Designing a nanobody against a bacterial ankyrin repeat protein

The nanobody covers a patch of helices and loops on a bacterial ankyrin repeat protein, where leucines and aromatic rings lie beside charged side chains. All structures and outcomes here come from a structural model and remain unverified predictions.

Target: MAQENPYLLHILIRNLNQDNLEGSLEKIRKLLEKSPNCVNRQDETGNTPLHYLAGLQPHKPGPRITVFASPVKTRRGVHPDDLQNLASELITTHGADPNLKNKTGLLPVDLLSSDSVEFNKILSSPPNSPPRSPISASA

Starting nanobody: EVQLVESGGGLVQAGGSLGLSCSASGLDYPFALMGWYRQAPGKQREFVARIGINGKTEYADTVKGRFTISRDNAKNTVYLQMNSLKPEDTAVYYCSSEDFDFRTYWGQGTLVTVSS

Predicted starting complex, target first:
Amino acid sequence: MAQENPYLLHILIRNLNQDNLEGSLEKIRKLLEKSPNCVNRQDETGNTPLHYLAGLQPHKPGPRITVFASPVKTRRGVHPDDLQNLASELITTHGADPNLKNKTGLLPVDLLSSDSVEFNKILSSPPNSPPRSPISASA
Amino acid sequence: EVQLVESGGGLVQAGGSLGLSCSASGLDYPFALMGWYRQAPGKQREFVARIGINGKTEYADTVKGRFTISRDNAKNTVYLQMNSLKPEDTAVYYCSSEDFDFRTYWGQGTLVTVSS
């Protein structure tokens, strides 16, 4: 790569959709293998890649468009399980720190609604802790 | 086009209460963050309160215990209940919001005057 965008990981995650998911995951993994220190890089808004990933989680639309809601997916059409798996991989394999605040004081978990139970658990875990299961309280 | 419209400003006596609201239009999803800032005459704009989509709140030290922020995600509306008002709370109050692409939007402001 002749010149690397320092925020390529942020861009890859922000632009995830159902059509590019597998190709983007491969690019993300190769990028982190080559440049592992980008996983916690904060951009101009103080956002880490985890902030952008959390921002893709589906949110309830306003009342007028609730009837048009498709099956549970992000606003970009990516299934929540894929977002949660990527978040867990970023944290456990690549050392992403879910405790970094952006410039408005938000953690990645603060971008999730309360009904995203499993994703909230993943982003609320301390660094280097094992992921909790929904059934176990002893993690 | 995203638009934020504040309402509820006015004149109130010290020790009184006032409720502000801010309605948003032009976005099909709730905002990631909604909040209030204020600017008193001759001073810089300062943070007052903010509330995330999960209901987590943050307050400036000068308003803790007196002001309460809340939001209604279905209406894309944020509220600021201001109690025990002091003359020092006199300012133009600005609604702010941040979407999930982290773009910030501002309202035009509503004047709150607290008389002694």

Numbering runs sequentially along each chain rather than following an antibody scheme. Every variant is built on and compared with the template, the best design so far.

1. What happens with N54G/K56R in the binder's CDR2? Asn54 grazes target Val109, Asp110 and Leu112, while Lys56 forms a salt bridge with Asp110. Result: The variant is expected to be a much weaker binder, with no reliable pose. Arginine keeps the charge but changes its shape, though neither swap can be blamed alone.

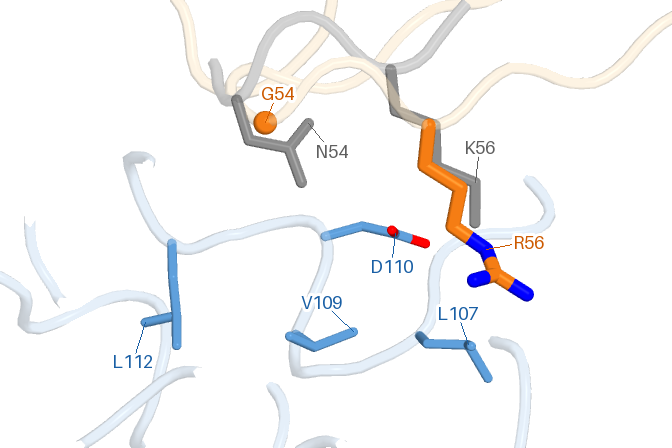
N54G/K56R near target Val109, Asp110 and Leu112, with old side chains gray, new ones orange and target residues blue. In every panel, a dashed line is a polar contact in that particular model; the discussion ignores those that don't recur across predictions.

2. How does F102Y fare in CDR3? Phe102 rests against target Asn47, His51, Tyr52 and Leu111. Result: This one swap is predicted to destabilize the complex severely, leaving its geometry uncertain. The site probably lacks room or a hydrogen-bond partner for the added hydroxyl.

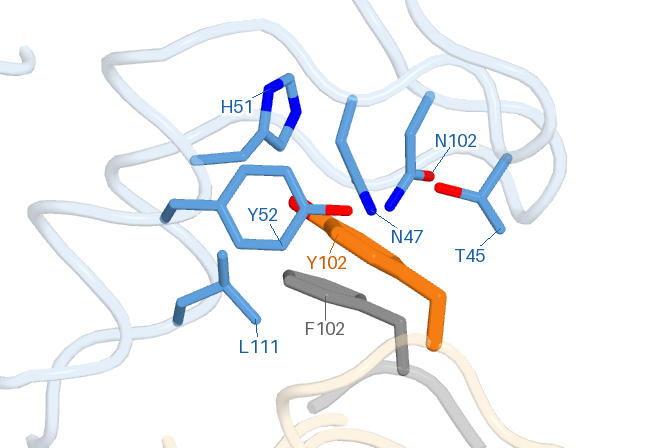
F102Y overlaid on the template's pose, near target Asn47, His51, Tyr52 and Leu111.

3. What about N54T/D101G? Asn54 brushes the target around Asp110, and CDR3's Asp101 forms salt bridges with target Arg75 and Arg76. Result: The modelled interface deteriorates sharply, and no dependable pose emerges. Losing the charge that pairs with those arginines is a plausible cause, although the threonine may contribute.

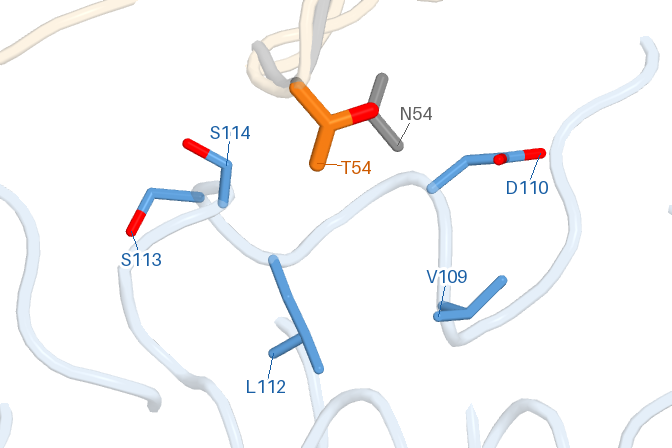
N54T overlaid on the template's pose, near target Asp110, Leu112 and Ser114.

4. What does Y29T/R50P/F102N do? CDR1's Tyr29 lies against target Arg75, CDR2's Arg50 hydrogen-bonds to the backbone of target Thr104, and Phe102 sits by target His51 and Tyr52. Result: A far weaker binder is expected, and its placement is unresolved. Two rings disappear and proline constrains the backbone, any of which could matter.

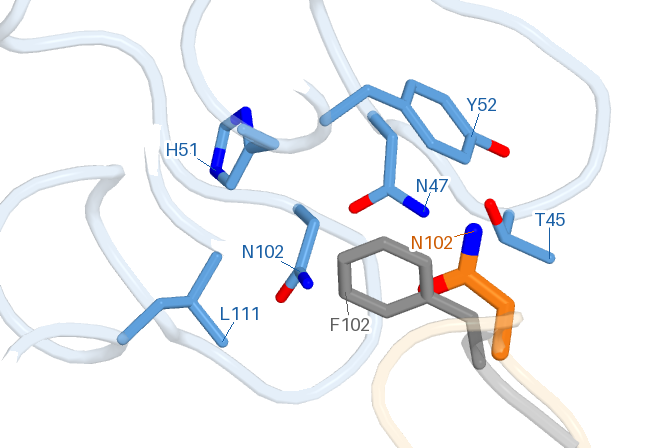
F102N overlaid on the template's pose, near target Asn47, His51 and Tyr52.

5. Where does N54K/D101N/F102I lead? Asn54 skims target Asp110, Asp101 pairs with the target's arginines, and Phe102 meets target Tyr52 and its neighbours. Result: The swaps are predicted to destabilize the complex greatly, with no credible pose. Asparagine lacks aspartate's charge and isoleucine lacks a flat ring, so CDR3 may lose two holds at once.

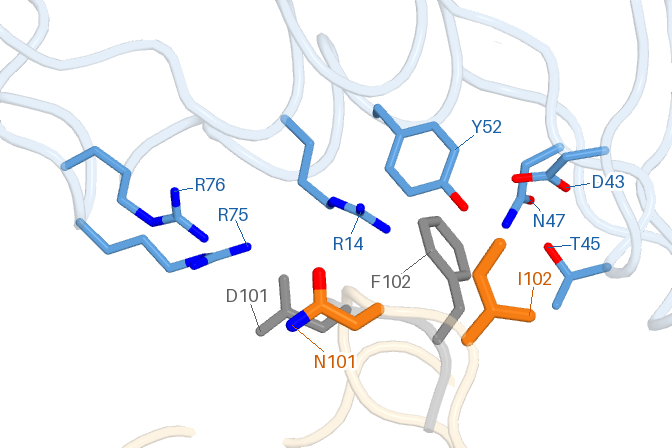
D101N/F102I overlaid on the template's pose, near target Tyr52, Arg75 and Arg76.

6. How does the complex respond to R50H/E98Q? Arg50 hydrogen-bonds to the backbone of target Thr104, and CDR3's Glu98 hydrogen-bonds to the same residue. Result: The modelled interface improves, and this variant becomes the template. His50 packs against Thr104, while Gln98 only grazes it. This uncharged spot may prefer compact packing to charged partners, though the swaps cannot be credited separately.

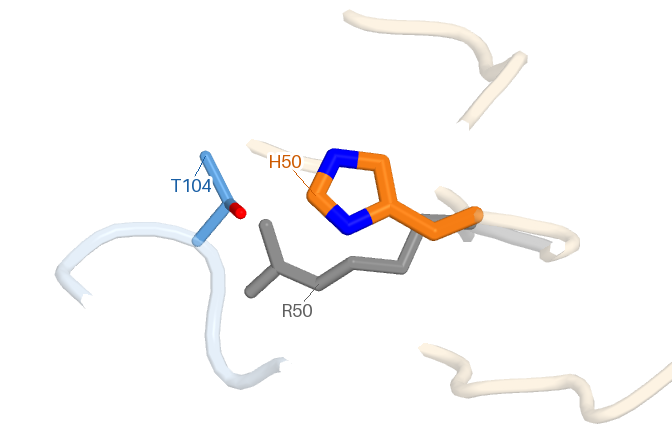
R50H beside target Thr104.

7. What follows from K56R/Q98M/F102Y? Lys56 pairs with target Asp110, Gln98 brushes target Thr104, and Phe102 lies against target His51 and Tyr52. Result: The variant is expected to bind far more weakly and has no trustworthy pose. F102Y was damaging alone and could account for this, so little is learned about the other swaps.

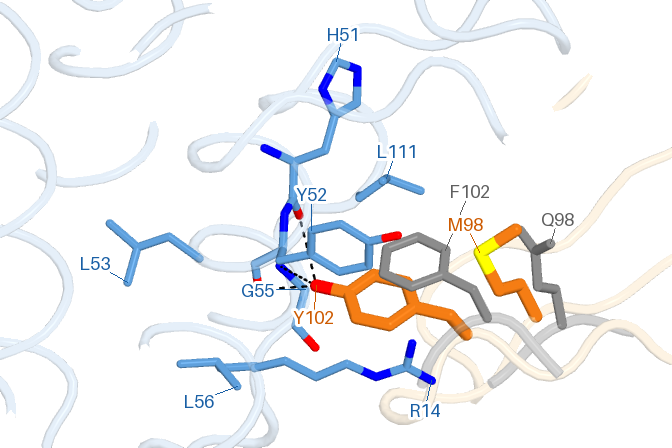
Q98M/F102Y with target His51, Tyr52 and Leu111.

8. And L27S/K56F? CDR1's Leu27 has no consistent target contact, while Lys56 forms its salt bridge with target Asp110. Result: The modelled interface deteriorates badly, leaving the pose in doubt. Phenylalanine cannot pair with a carboxylate, a likely reason, although serine might also unsettle CDR1.

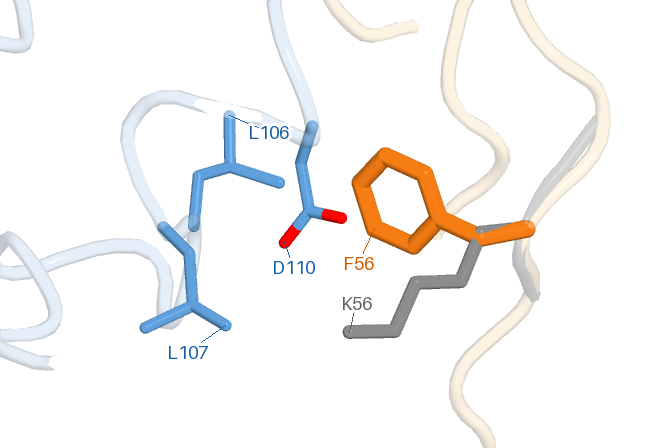
K56F overlaid on the template's pose, near target Leu106, Leu107 and Asp110.

9. What is the effect of F100Q? CDR3's Phe100 presses against target Gly55, Arg75 and Leu111. Result: The swap is predicted to destabilize the complex heavily, and the nanobody cannot be placed reliably. A flexible amide probably cannot replace a broad ring lying against a glycine and an arginine.

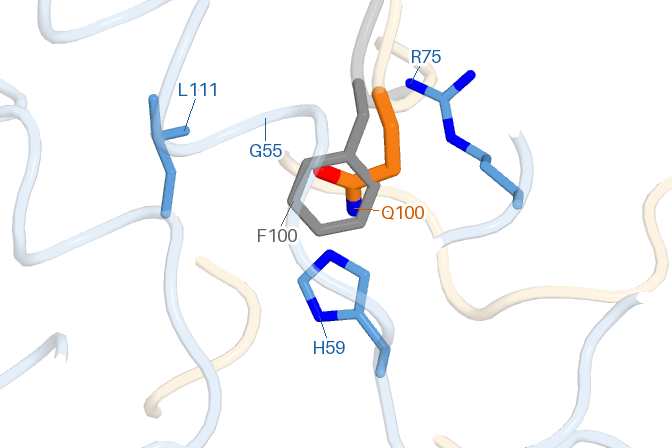
F100Q with target Gly55, His59, Arg75 and Leu111.

10. What comes of P30G/G52V/Q98M? Neither CDR1's Pro30 nor CDR2's Gly52 touches the target consistently, and Gln98 skims target Thr104. Result: A stronger binder is expected, and it becomes the template. Val52 packs against target Asp110, Met98 brushes target Thr104 and Leu106, and Gly30 remains out of contact. Binder Asp101 gains a salt bridge with target Arg14, while binder Ile53 loses its packing on target Leu111. Valine may fill a gap, but its contribution is not isolated.

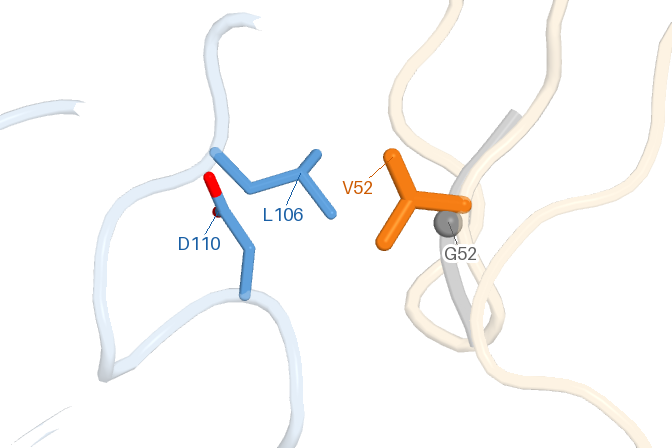
G52V near target Leu106 and Asp110.

11. How does Y29R/R103Y turn out? Tyr29 now rests on target Pro58, His59, Lys60 and Arg75, and CDR3's Arg103 sits near the like charge of target Arg14. Result: The modelled interface deteriorates greatly. Arg29 still lies against Arg75 and hydrogen-bonds to the backbone of target Thr74, while Tyr103 grazes Arg14. Binder Asp28 loses its packing and salt bridge with Lys60, and binder Phe100 loses its packing on Pro58. Giving up the ring's coverage of that loop probably outweighs any relief from repulsion.

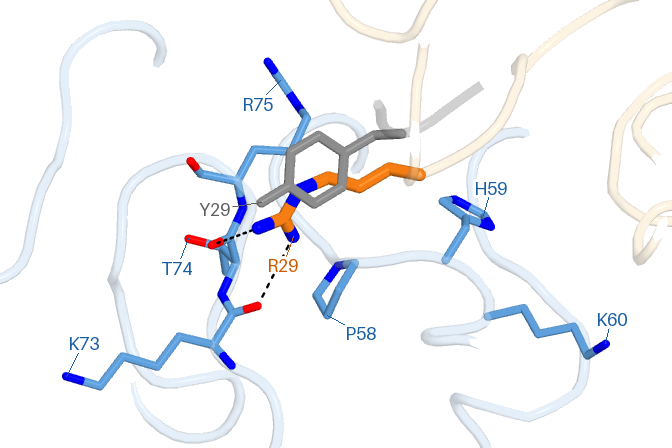
Y29R with target Pro58, His59, Lys60, Thr74 and Arg75.

12. What might A32E/L33I/N54M do? In CDR1, Ala32 brushes target Leu111 and Leu33 packs against target Thr104, while Asn54 now hydrogen-bonds to target Asp110. Result: Much weaker binding is expected, with no settled pose. Glutamate beside a leucine and near Asp110 may be poorly accommodated, but the three effects are entangled.

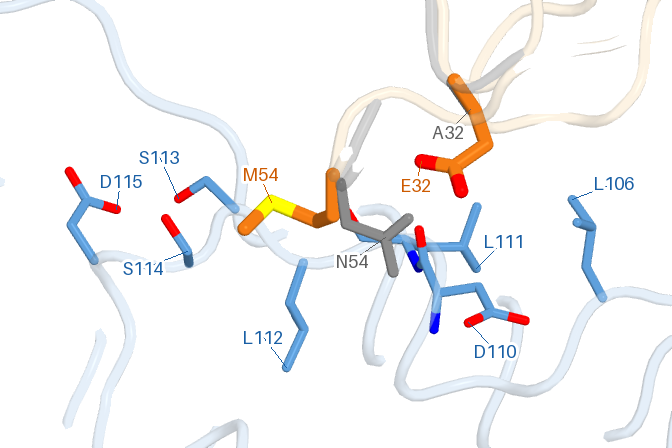
A32E/N54M overlaid on the template's pose, near target Asp110, Leu111 and Leu112.

13. What about A32P/V52L? Ala32 lightly touches target Leu111, and Val52 rests against target Asp110. Result: The pair is predicted to destabilize the complex. Pro32 packs on Leu111, and Leu52 reaches target Leu106 as well as Asp110. However, binder Asn54 loses its hydrogen bond to Asp110, and binder Asp101 its salt bridge with target Arg14. The added bulk may nudge the nanobody out of position.

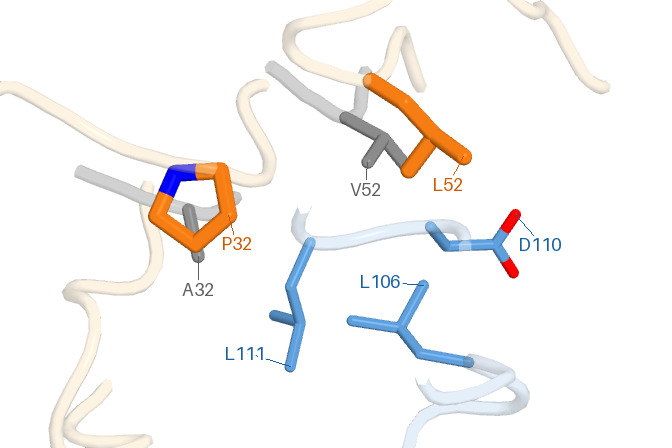
A32P/V52L with target Leu106, Asp110 and Leu111.

14. How does I53Y/F100G/F102D fare? CDR2's Ile53 skims target residues Asp110 to Leu112. Phe100 covers target Gly55, Pro58, Arg75 and Leu111, and its backbone hydrogen-bonds to Arg75; Phe102 lies by target His51 and Tyr52. Result: The modelled interface deteriorates drastically, without a believable pose. Removing both rings is the likely cause, since each was sensitive to a single swap.

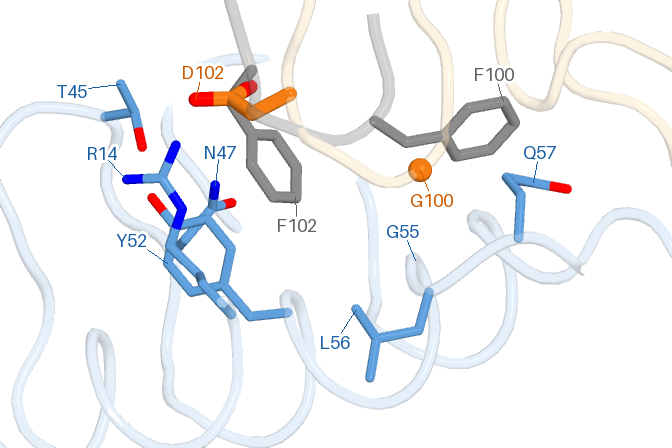
F100G/F102D with target Asn47, Tyr52 and Gly55.

15. What happens with A32R/N54Q? Ala32 grazes target Leu111, and Asn54 hydrogen-bonds to target Asp110. Result: This is expected to be a far weaker binder, its orientation undetermined. Both side chains grow, and crowding is plausible, since every variant that enlarges binder position 32 fares worse.

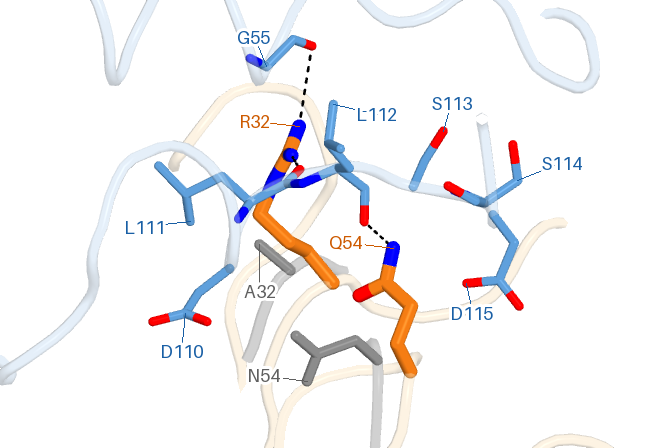
A32R/N54Q with target Asp110, Leu111 and Leu112.

16. What does N54G do alone? Asn54 makes its hydrogen bond to target Asp110. Result: The swap is predicted to stabilize the complex and is kept. Gly54 brushes target Leu112 and Ser114, while binder Leu33 and Ile53 gain packing on target Leu106 and Leu112, respectively. Binder Phe100 loses its packing on target Leu111, and binder Asp101 its salt bridge with target Arg14. Glycine may let CDR2 settle closer. Its poor showing in variant 1 therefore suggests a problem with K56R, although the template also differed.

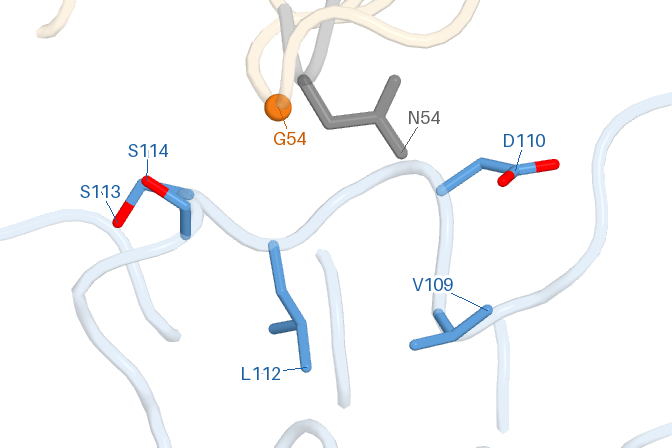
N54G near target Asp110, Leu112 and Ser114.

The best design is variant 16, carrying P30G/R50H/G52V/N54G/E98M. It is expected to be a much stronger binder than the starting nanobody, and its interface is modelled with confidence.

Final nanobody: EVQLVESGGGLVQAGGSLGLSCSASGLDYGFALMGWYRQAPGKQREFVAHIVIGGKTEYADTVKGRFTISRDNAKNTVYLQMNSLKPEDTAVYYCSSMDFDFRTYWGQGTLVTVSS

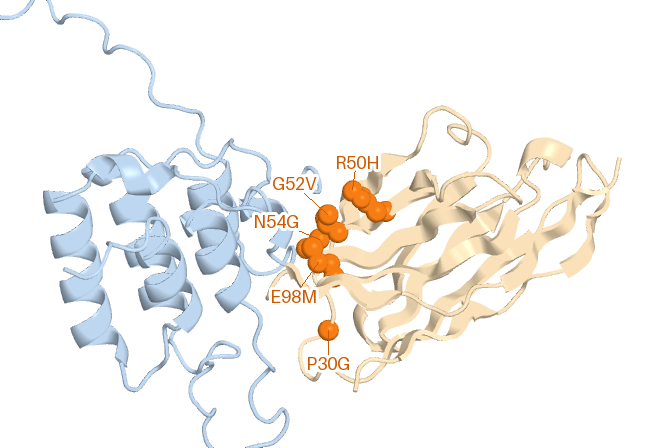
The final complex, with the target pale blue, the binder pale orange and side chains that differ from the start as orange spheres.

What does this target want from a binder? The predictions favor phenylalanine at binder position 100, against target Gly55, Pro58 and Arg75, and at 102, against target Asn47, His51, Tyr52 and Leu111. Single swaps support both directly. On less direct evidence, they favor Tyr29 and Asp28 along the target loop containing Lys60, Asp101 facing target Arg75 and Arg76, and Lys56 facing target Asp110.

Around those anchors, the predictions favor close, modestly sized packing: binder Leu33 on target Leu106, Val52 on target Asp110 and Ile53 on target Leu112, with glycine at 54. Binder His50 and Met98 suit the region near target Thr104, though both arrived with other swaps. The changes to avoid are replacing either CDR3 phenylalanine, even with tyrosine at 102, giving up the ring at 29, altering the charged side chains at 56 and 101, and adding bulk at 32 or 54.